Student: A lone cysteine ends the target, an HTH arsR-type domain-containing protein from Bacillus, and an antibody Fv is modelled against the lysine-rich surface beside it.

The target is: MTNVFHMEPNEFERISEILRVLAHPVRLRIVHQLIKKKFLNVSELQQFLSMPQSTVSQHLSKLKTHKVVAYERKGLEVFYRVDNEKVKQTLKILTC

The starting Fv is: VH: EVQLVESGGGLVQPGGSLRLSCAASGLISDNYWMSWVRQAPGKGLEWVSVFYDENDKKNADSVKGRFTISRDNSKNTLYLQMNSLRAEDTAVYYCARLEPFTDKEVWGQGTTVTVSS VL: DIQMTQSPSSLSASVGDRVTITCRASQSISKYLNWYQQKPGKAPKLLIYAASSLQSGVPSRFSGSGSGTDFTLTISSLQPEDFAIYYCQEDAGGSSLGTFGPGTKVDIK

Predicted starting complex, target first:
């Protein structure tokens, strides 16, 4: 077990940015779906969420920029997953 | 703490069928991934089948078309229906539950399937 | 398809030794590699996920490192309860559990 008894001020700035990015219903749905389905591309997210590609891509870009989601390129496709444990636990608390 | 107990293993002839059960002491729901992993005698681990939800189940290629994973929520039980069994299906079969939100895993102690003439 | 190899296939060591086990993937799996411990007659136990993250309840003498194709499990001071077979497993994609390595047996000297 790791003892955590101090946080640096820049850690609060980083946490604040993650929370701001998550504070959107579409981005919450994307993150939730990625956690439950593990590893999805844009087309699969469009299908699961019933949303236009441009909407999904725009929100994925913001999630990616703030490192809420990770991504891997496989050929011409980009696949996304959530591997940030704090984000996953936050989603569990809010949605389960 | 959740515990998983496998049952239904035994000796069966090639071409035969068995149904394995995995009884959980806690909830098995769409918030958990349920899986079967097998280990042949003296060999390593091999993923067999995964149940994500009623509309999303996967089998390894080696068992595709022969094995069917299913879940009965009212009994808190996962099943593996194994048909057209072959000698190479001989193994200890483990049931596992993964929580995708926390990456926590729970494993059973396994049940042995022997496919032999 | 991703193939996993482990080295060595077996080793003998004494209590207190530092033990290092390696795992290699046939293609990049980023950091998405797990380590499992299995004792005779028991189910596998997850030790490390995402290459270097310790699972809850795992002693700090276990550590993992690596990314891409080459990964290492280290036991800093081997204890009597650590004699087991250690498996790596890729977790790099798809909706299924990934491929396991062939295992490394750690025996008491």
């Amino acid at each position: 077990m790791t003892n955590v008894f101090h946080m640096e001020p820049n850690e609060f700035e980083r946490i604040s940015e993650i929370l701001r990015v998550l504070a959107h219903p579409v981005r919450l749905r994307i993150v939730h779906q990625l956690i439950k389905k593990k590893f999805l591309n844009v087309s699969e997210l469009q299908q699961f969420l019933s949303m236009p590609q441009s909407t999904v891509s725009q929100h994925l870009s913001k999630l990616k920029t703030h490192k809420v989601v990770a991504y891997e390129r496989k050929g011409l496709e980009v696949f996304y997953r959530v591997d940030n444990e704090k984000v996953k636990q936050t989603l569990k608390i809010l949605t389960c | 703490e959740v515990q998983l107990v496998e049952s239904g293993g035994g000796l069966v002839q090639p071409g035969g069928s068995l149904r394995l059960s995995c009884a959980a002491s806690g909830l098995i729901s769409d918030n958990y991934w349920m899986s079967w992993v097998r280990q042949a005698p003296g060999k390593g681990l091999e993923w067999v089948s995964v149940f994500y939800d009623e509309n999303d189940k996967k089998n390894a290629d080696s068992v595709k078309g022969r094995f069917t994973i299913s879940r009965d929520n009212s009994k808190n039980t996962l099943y593996l229906q194994m048909n057209s069994l072959r000698a190479e299906d001989t193994a200890v079969y483990y049931c596992a539950r993964l929580e995708p939100f926390t990456d926590k895993e729970v494993w059973g102690q396994g049940t042995t399937v022997t496919v032999s003439s | 398809d991703i193939q996993m190899t482990q080295s060595p296939s077996s080793l003998s060591a004494s209590v207190g030794d530092r033990v290092t086990i390696t795992c290699r993937a046939s293609q990049s799996i980023s950091k998405y590699l797990n380590w499992y411990q299995q004792k005779p007659g028991k189910a596998p136990k997850l030790l490390i996920y995402a290459a270097s993250s310790l699972q809850s309840g795992v002693p700090s003498r276990f550590s993992g490192s690596g990314s891409g194709t080459d990964f290492t499990l280290t036991i800093s001071s081997l204890q009597p309860e650590d004699f087991a077979i250690y498996y790596c497993q890729e977790d790099a994609g798809g909706s299924s559990l990934g491929t396991f390595g062939p295992g490394t047996k750690v025996d008491i000297k």

Tutor: Every structure and verdict on binding here is computed, not measured. Numbering runs sequentially along each chain. Each candidate is compared with its parent, the best design so far.

Student: What do heavy D30→N and light D91→S do?

Tutor: Heavy D30 grazes target K36, while light D91 forms a salt bridge with target K38 and a backbone hydrogen bond to R81. The pair is predicted to weaken binding greatly. No reliable pose emerges. Both mutations remove negative charge near lysines, but their effects cannot be separated.

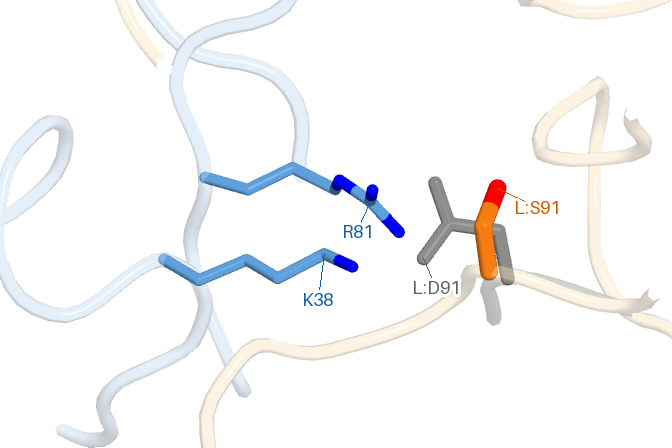
Light D91→S is overlaid on the parent's pose near target K38 and R81, with the old side chain gray, the new one orange and target residues blue. In every panel, a dashed line is a polar contact in that particular model; some don't hold up in repeat predictions, and the text doesn't count them.

Student: How about heavy F101→I with light Y49→W?

Tutor: Heavy F101, in CDR-H3, nestles against target H32, I35, K36, L91, K92 and C96. Light Y49, in the framework, touches and hydrogen-bonds to target E85. The modelled interface deteriorates sharply, leaving the placement uncertain. Isoleucine may fill that largely helical patch poorly, though the bulkier tryptophan could also contribute.

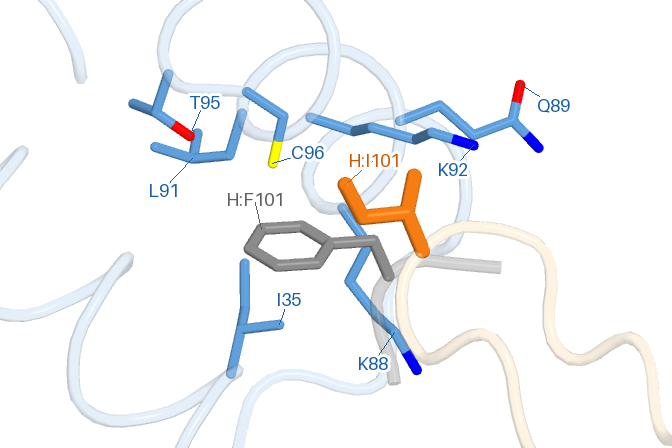
Heavy F101→I is overlaid on the parent's pose by target I35, L91, K92 and C96.

Student: And heavy T102→E with light Y32→N?

Tutor: Heavy T102 brushes target K92. Light Y32 lies against target E72, R81 and D83, hydrogen-bonding to the last. The modelled interaction gets much weaker. The glutamate gains a salt bridge to K92 and the asparagine a hydrogen bond to R81, but heavy P100, light K31 and light D91 lose polar links. Perhaps the tyrosine ring supports that wider network.

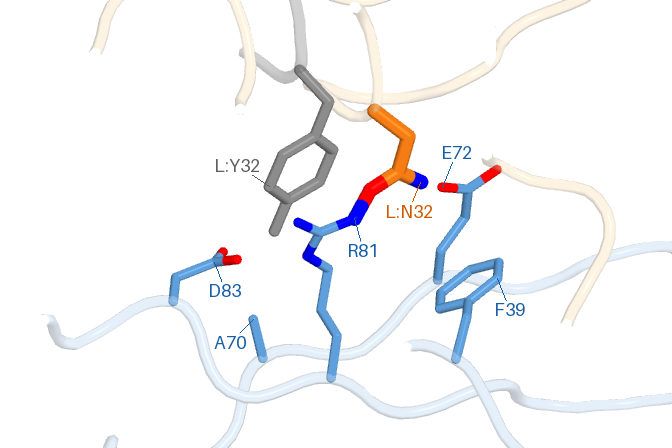
Light Y32→N appears with target E72, R81 and D83.

Student: What happens with heavy D53→W and light D91→N?

Tutor: These aspartates form salt bridges with target K37 and K38, respectively. Replacing both is predicted to weaken binding severely. Without a dependable pose, lost charge cannot be distinguished from trouble accommodating the tryptophan.

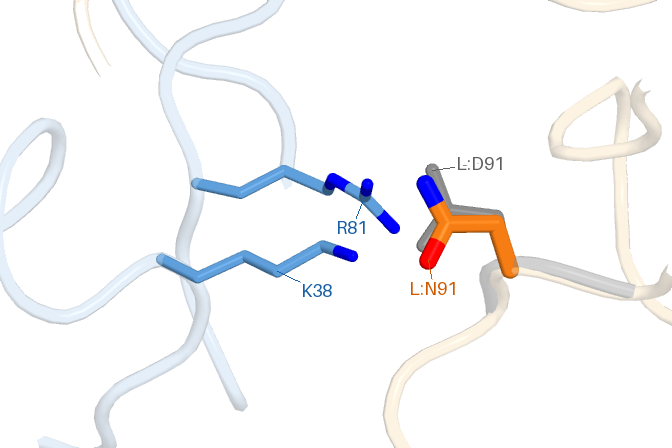
Light D91→N is superimposed on the parent's pose beside target K38 and R81.

Student: Suppose heavy F101→I comes with heavy D103→Y?

Tutor: Heavy F101 covers the patch around target I35. Heavy D103 pairs with target K88, although it sits near the similarly charged E85. The modelled interaction becomes far weaker, with no convincing arrangement. Changing an aromatic anchor and a salt bridge together plausibly unsettles CDR-H3.

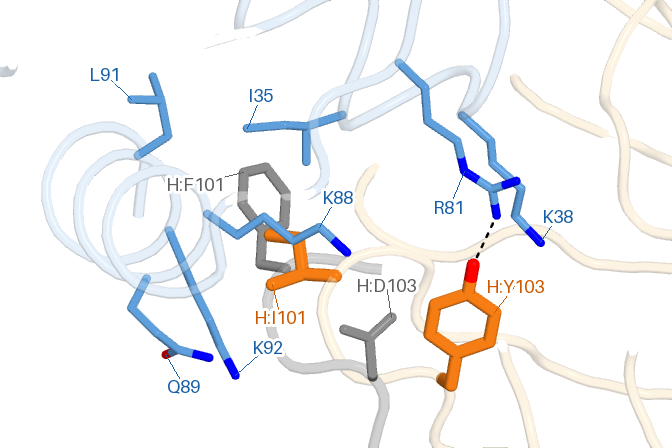
Heavy F101→I and D103→Y are shown with target I35, K88, L91 and K92.

Student: What about heavy D56→Q and light G93→I?

Tutor: Heavy D56 makes a salt bridge with target K37, and light G93 just reaches target F39. Here the modelled interface deteriorates badly, and the new contacts are uncertain. A branched residue in place of glycine might strain CDR-L3, but that mutation is not isolated.

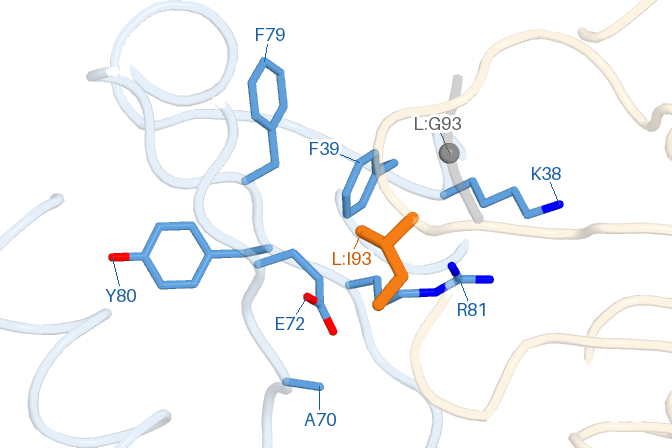
Light G93→I is laid onto the parent's pose near target K38, F39 and R81.

Student: How do heavy N31→W and light K31→H fare?

Tutor: Heavy N31 skims target K36 and C96, while light K31 forms a salt bridge with target D83. This candidate is predicted to weaken binding greatly. Its pose is unresolved. Histidine, usually neutral, would replace lysine's charge poorly, and tryptophan may crowd the target's end.

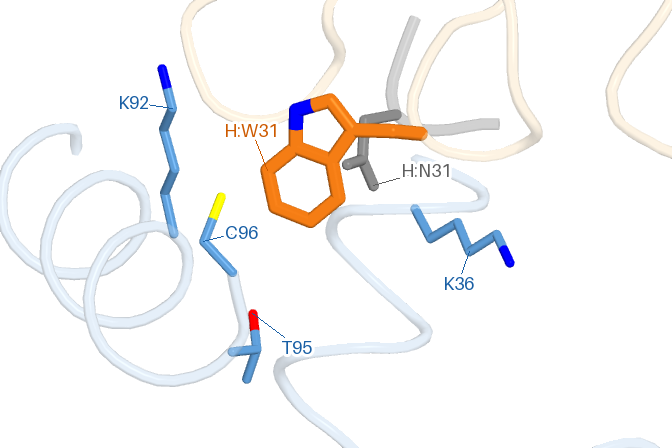
Heavy N31→W appears alongside target K36, K92, T95 and C96.

Student: And light S30→A with light G94→L?

Tutor: Light S30 hydrogen-bonds to target E72, on a strand, and light G94 hardly meets target F39. The modelled interaction gets much weaker, yielding no trustworthy pose. Alanine lacks the bonding hydroxyl and leucine restricts a flexible backbone, so either could matter.

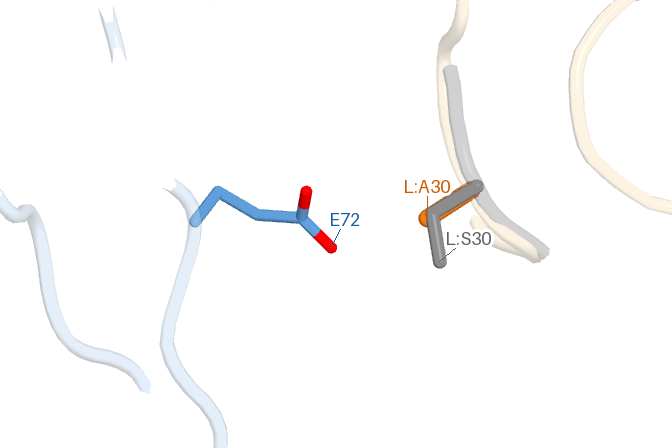
Light S30→A is overlaid on the parent's pose next to target E72.

Student: What follows from heavy W33→E and light S96→W?

Tutor: Heavy W33 rests against target K36 and K38 and hydrogen-bonds to the K36 backbone. Light S96 has no lasting contact. The modelled interface deteriorates steeply, and no placement is reliable. Glutamate complements lysine's charge, but probably cannot replace a broad ring lying against its hydrocarbon stem. The added light-chain bulk may also interfere.

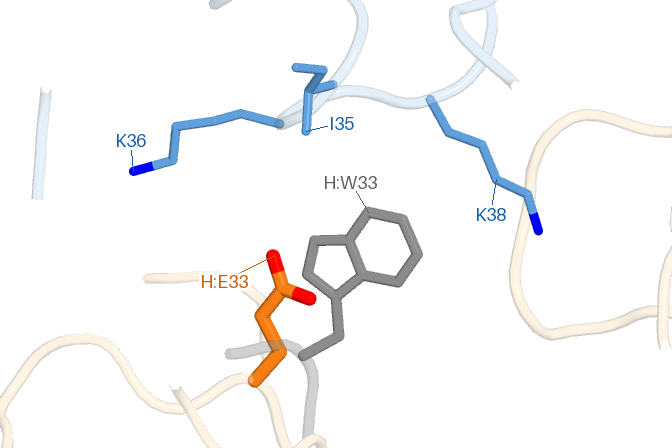
Heavy W33→E is set on the parent's pose with target I35, K36 and K38.

Student: What about heavy Y52→Q with light D91→F?

Tutor: Heavy Y52 makes no consistent contact, while light D91 holds target K38 and R81. Together the mutations are predicted to strengthen binding, and this candidate becomes the parent. The glutamine settles against target K37 and the phenylalanine against K38, although light Y32 loses its packing with target E72. So the K38 salt bridge is dispensable here, perhaps because packing along the lysines compensates.

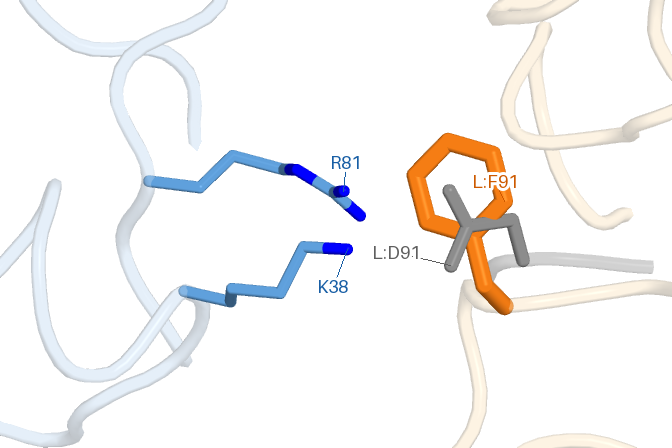
Light D91→F is shown beside target K38 and R81.

Student: From that parent, what do heavy Q52→R and heavy D103→N do?

Tutor: Heavy Q52 leans on target K37, and heavy D103 pairs with target K88. The modelled interaction gets far weaker. There is no secure pose to inspect, but adding positive charge and removing negative charge both seem ill suited to these lysines.

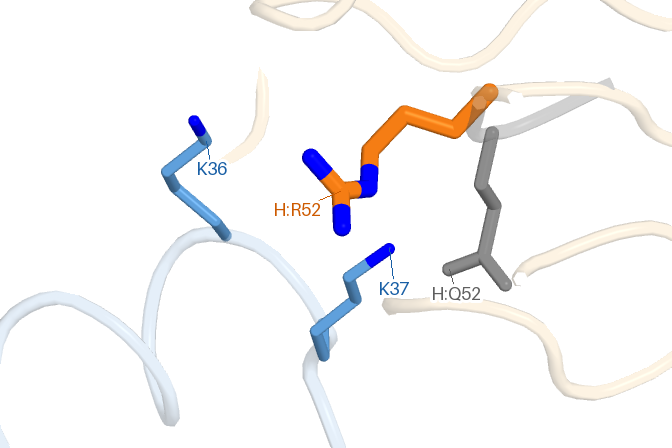
Heavy Q52→R is superimposed on the parent's pose near target K36 and K37.

Student: And heavy D30→S with heavy D103→L?

Tutor: Heavy D30 lightly touches target K36, and heavy D103 bridges to target K88 near E85. A large weakening of binding is predicted, with the pose undetermined. Any relief of repulsion from E85 apparently fails to offset what the two aspartates provide.

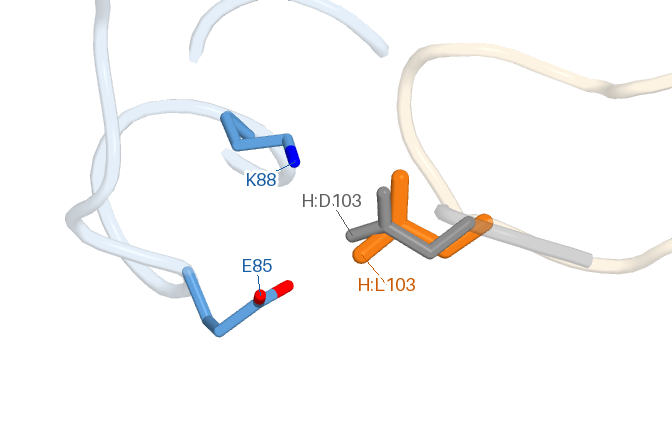
Heavy D103→L is laid onto the parent's pose by target E85 and K88.

Student: What if heavy Q52→R accompanies heavy F101→I?

Tutor: Heavy Q52 contacts target K37. Heavy F101 occupies its usual patch, with a backbone hydrogen bond to target Q89. The modelled interface deteriorates drastically and has no settled geometry. Isoleucine here has now fared poorly with different partners, which casts suspicion on it without isolating it.

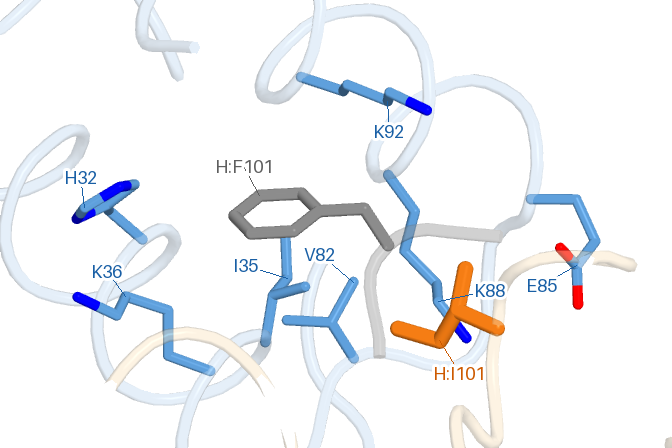
Heavy F101→I is overlaid on the parent's pose among target H32, I35, K36 and K92.

Student: How about heavy L98→Y and light Y49→N?

Tutor: Heavy L98 has no stable contact with the target, and light Y49 rests on target E85. The modelled interaction gets stronger, so both mutations pass into the parent. The new tyrosine lies along target K38 and hydrogen-bonds to it. Light N49 lets go of E85, while light Y32 gains a hydrogen bond to target R81. Tyrosine plausibly suits both lysine's stem and its polar tip, though either mutation could contribute.

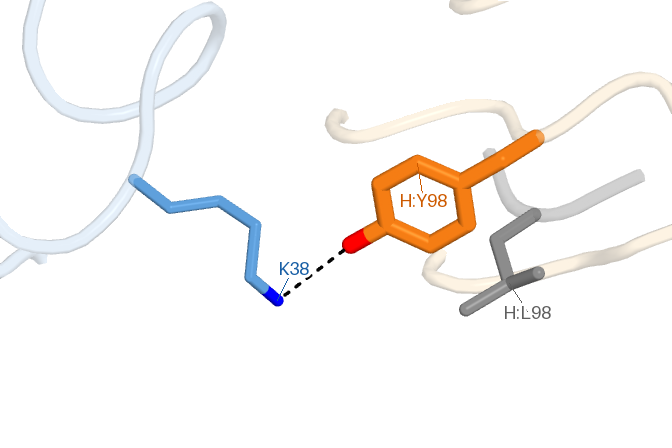
Heavy L98→Y appears next to target K38.

Student: What comes of heavy F101→M with light A92→S?

Tutor: Heavy F101 spans the patch from target H32 to C96, and light A92 grazes target F39. The pair is predicted to weaken binding substantially. Methionine keeps target H32, I35 and K92 but loses K36, L91 and C96, while the serine gains a backbone hydrogen bond to target K74. A slender, flexible chain seems a poor substitute for the ring.

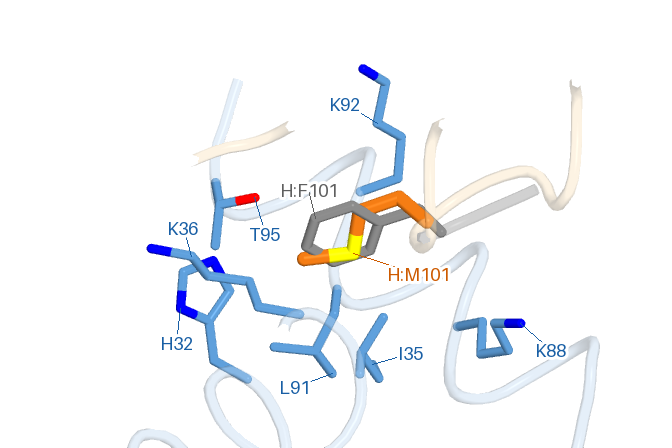
Heavy F101→M is shown among target H32, I35, K36, L91 and K92.

Student: And heavy D56→L with light A92→M?

Tutor: Heavy D56 has its salt bridge to target K37, and light A92 only brushes target F39. The modelled interface improves, making this the parent. Leucine lies against K37 and methionine against F39. Heavy D30 also gains a salt bridge to target K36, and heavy Q52 hydrogen-bonds to that lysine's backbone. Better nonpolar contact, helped by these links, may outweigh the lost charge pair.

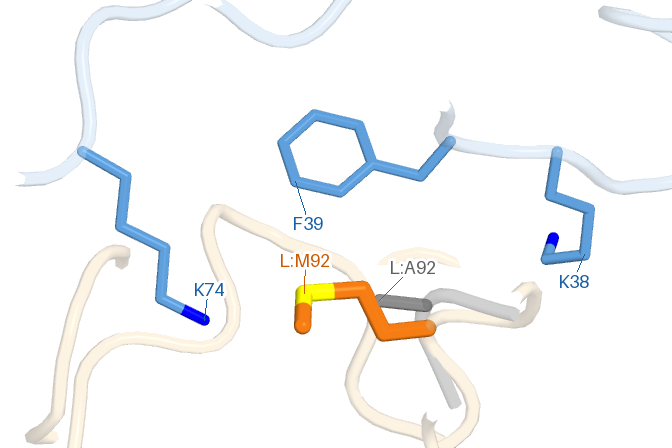
Light A92→M appears with target K38, F39 and K74.

Student: What do heavy D103→W and light S28→W do?

Tutor: Heavy D103 still pairs with target K88, and light S28 makes a backbone hydrogen bond to target K74. The modelled interaction becomes much weaker, with no credible pose. Losing the K88 salt bridge is a possible cause, as is the bulk of two tryptophans.

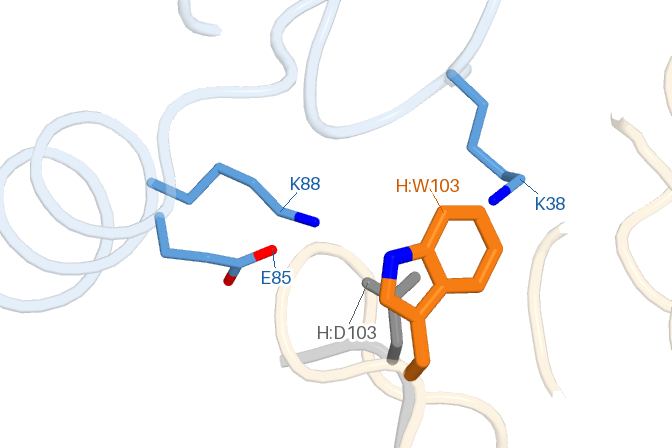
Heavy D103→W is set on the parent's pose near target K38, E85 and K88.

Student: Which design comes out best overall?

Tutor: The one carrying heavy Y52→Q, D56→L and L98→Y with light Y49→N, D91→F and A92→M. It is predicted to bind far more strongly than the start, and its interface is modelled with confidence.

Its sequence is: VH: EVQLVESGGGLVQPGGSLRLSCAASGLISDNYWMSWVRQAPGKGLEWVSVFQDENLKKNADSVKGRFTISRDNSKNTLYLQMNSLRAEDTAVYYCARYEPFTDKEVWGQGTTVTVSS VL: DIQMTQSPSSLSASVGDRVTITCRASQSISKYLNWYQQKPGKAPKLLINAASSLQSGVPSRFSGSGSGTDFTLTISSLQPEDFAIYYCQEFMGGSSLGTFGPGTKVDIK

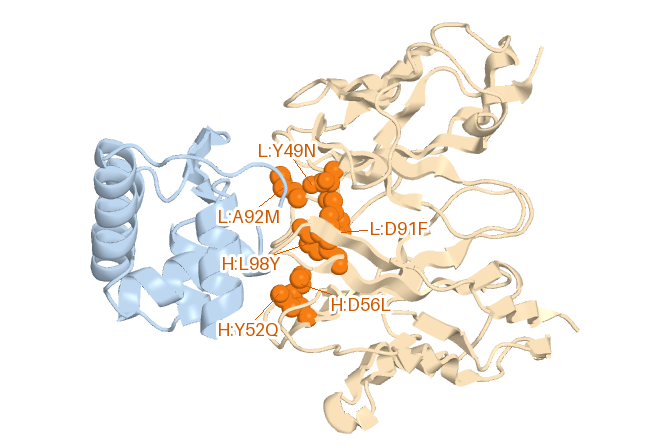
The whole final complex shows the target in pale blue and the binder in pale orange, with side chains that differ from the start as orange spheres.

Student: So what does this target want from a binder?

Tutor: The predictions favor an aromatic ring at heavy F101, against the patch around target I35 and L91. They also favor packing along target K36, K37, K38 and F39, supplied by aromatic heavy W33, heavy Y98 and light Y32, nonpolar heavy L56 and light M92, and polar heavy Q52. Light F91 touches K38 when introduced, though that contact is not evident in the final model.

Around this core, they favor acids at heavy 30, 53, 99 and 103, facing target K36, K37, K92 and K88, respectively. Light K31 complements target D83, and light S30 offers a hydroxyl to target E72.

They discourage replacing heavy F101 or D103, putting arginine at heavy 52, removing the rings at heavy 33 or light 32, and enlarging the CDR-L3 glycines. Because the mutations come in pairs, each warning is an inference. Some salt bridges can give way to packing in these models, but the improved candidates all keep the original aromatic anchors at heavy 33, heavy 101 and light 32.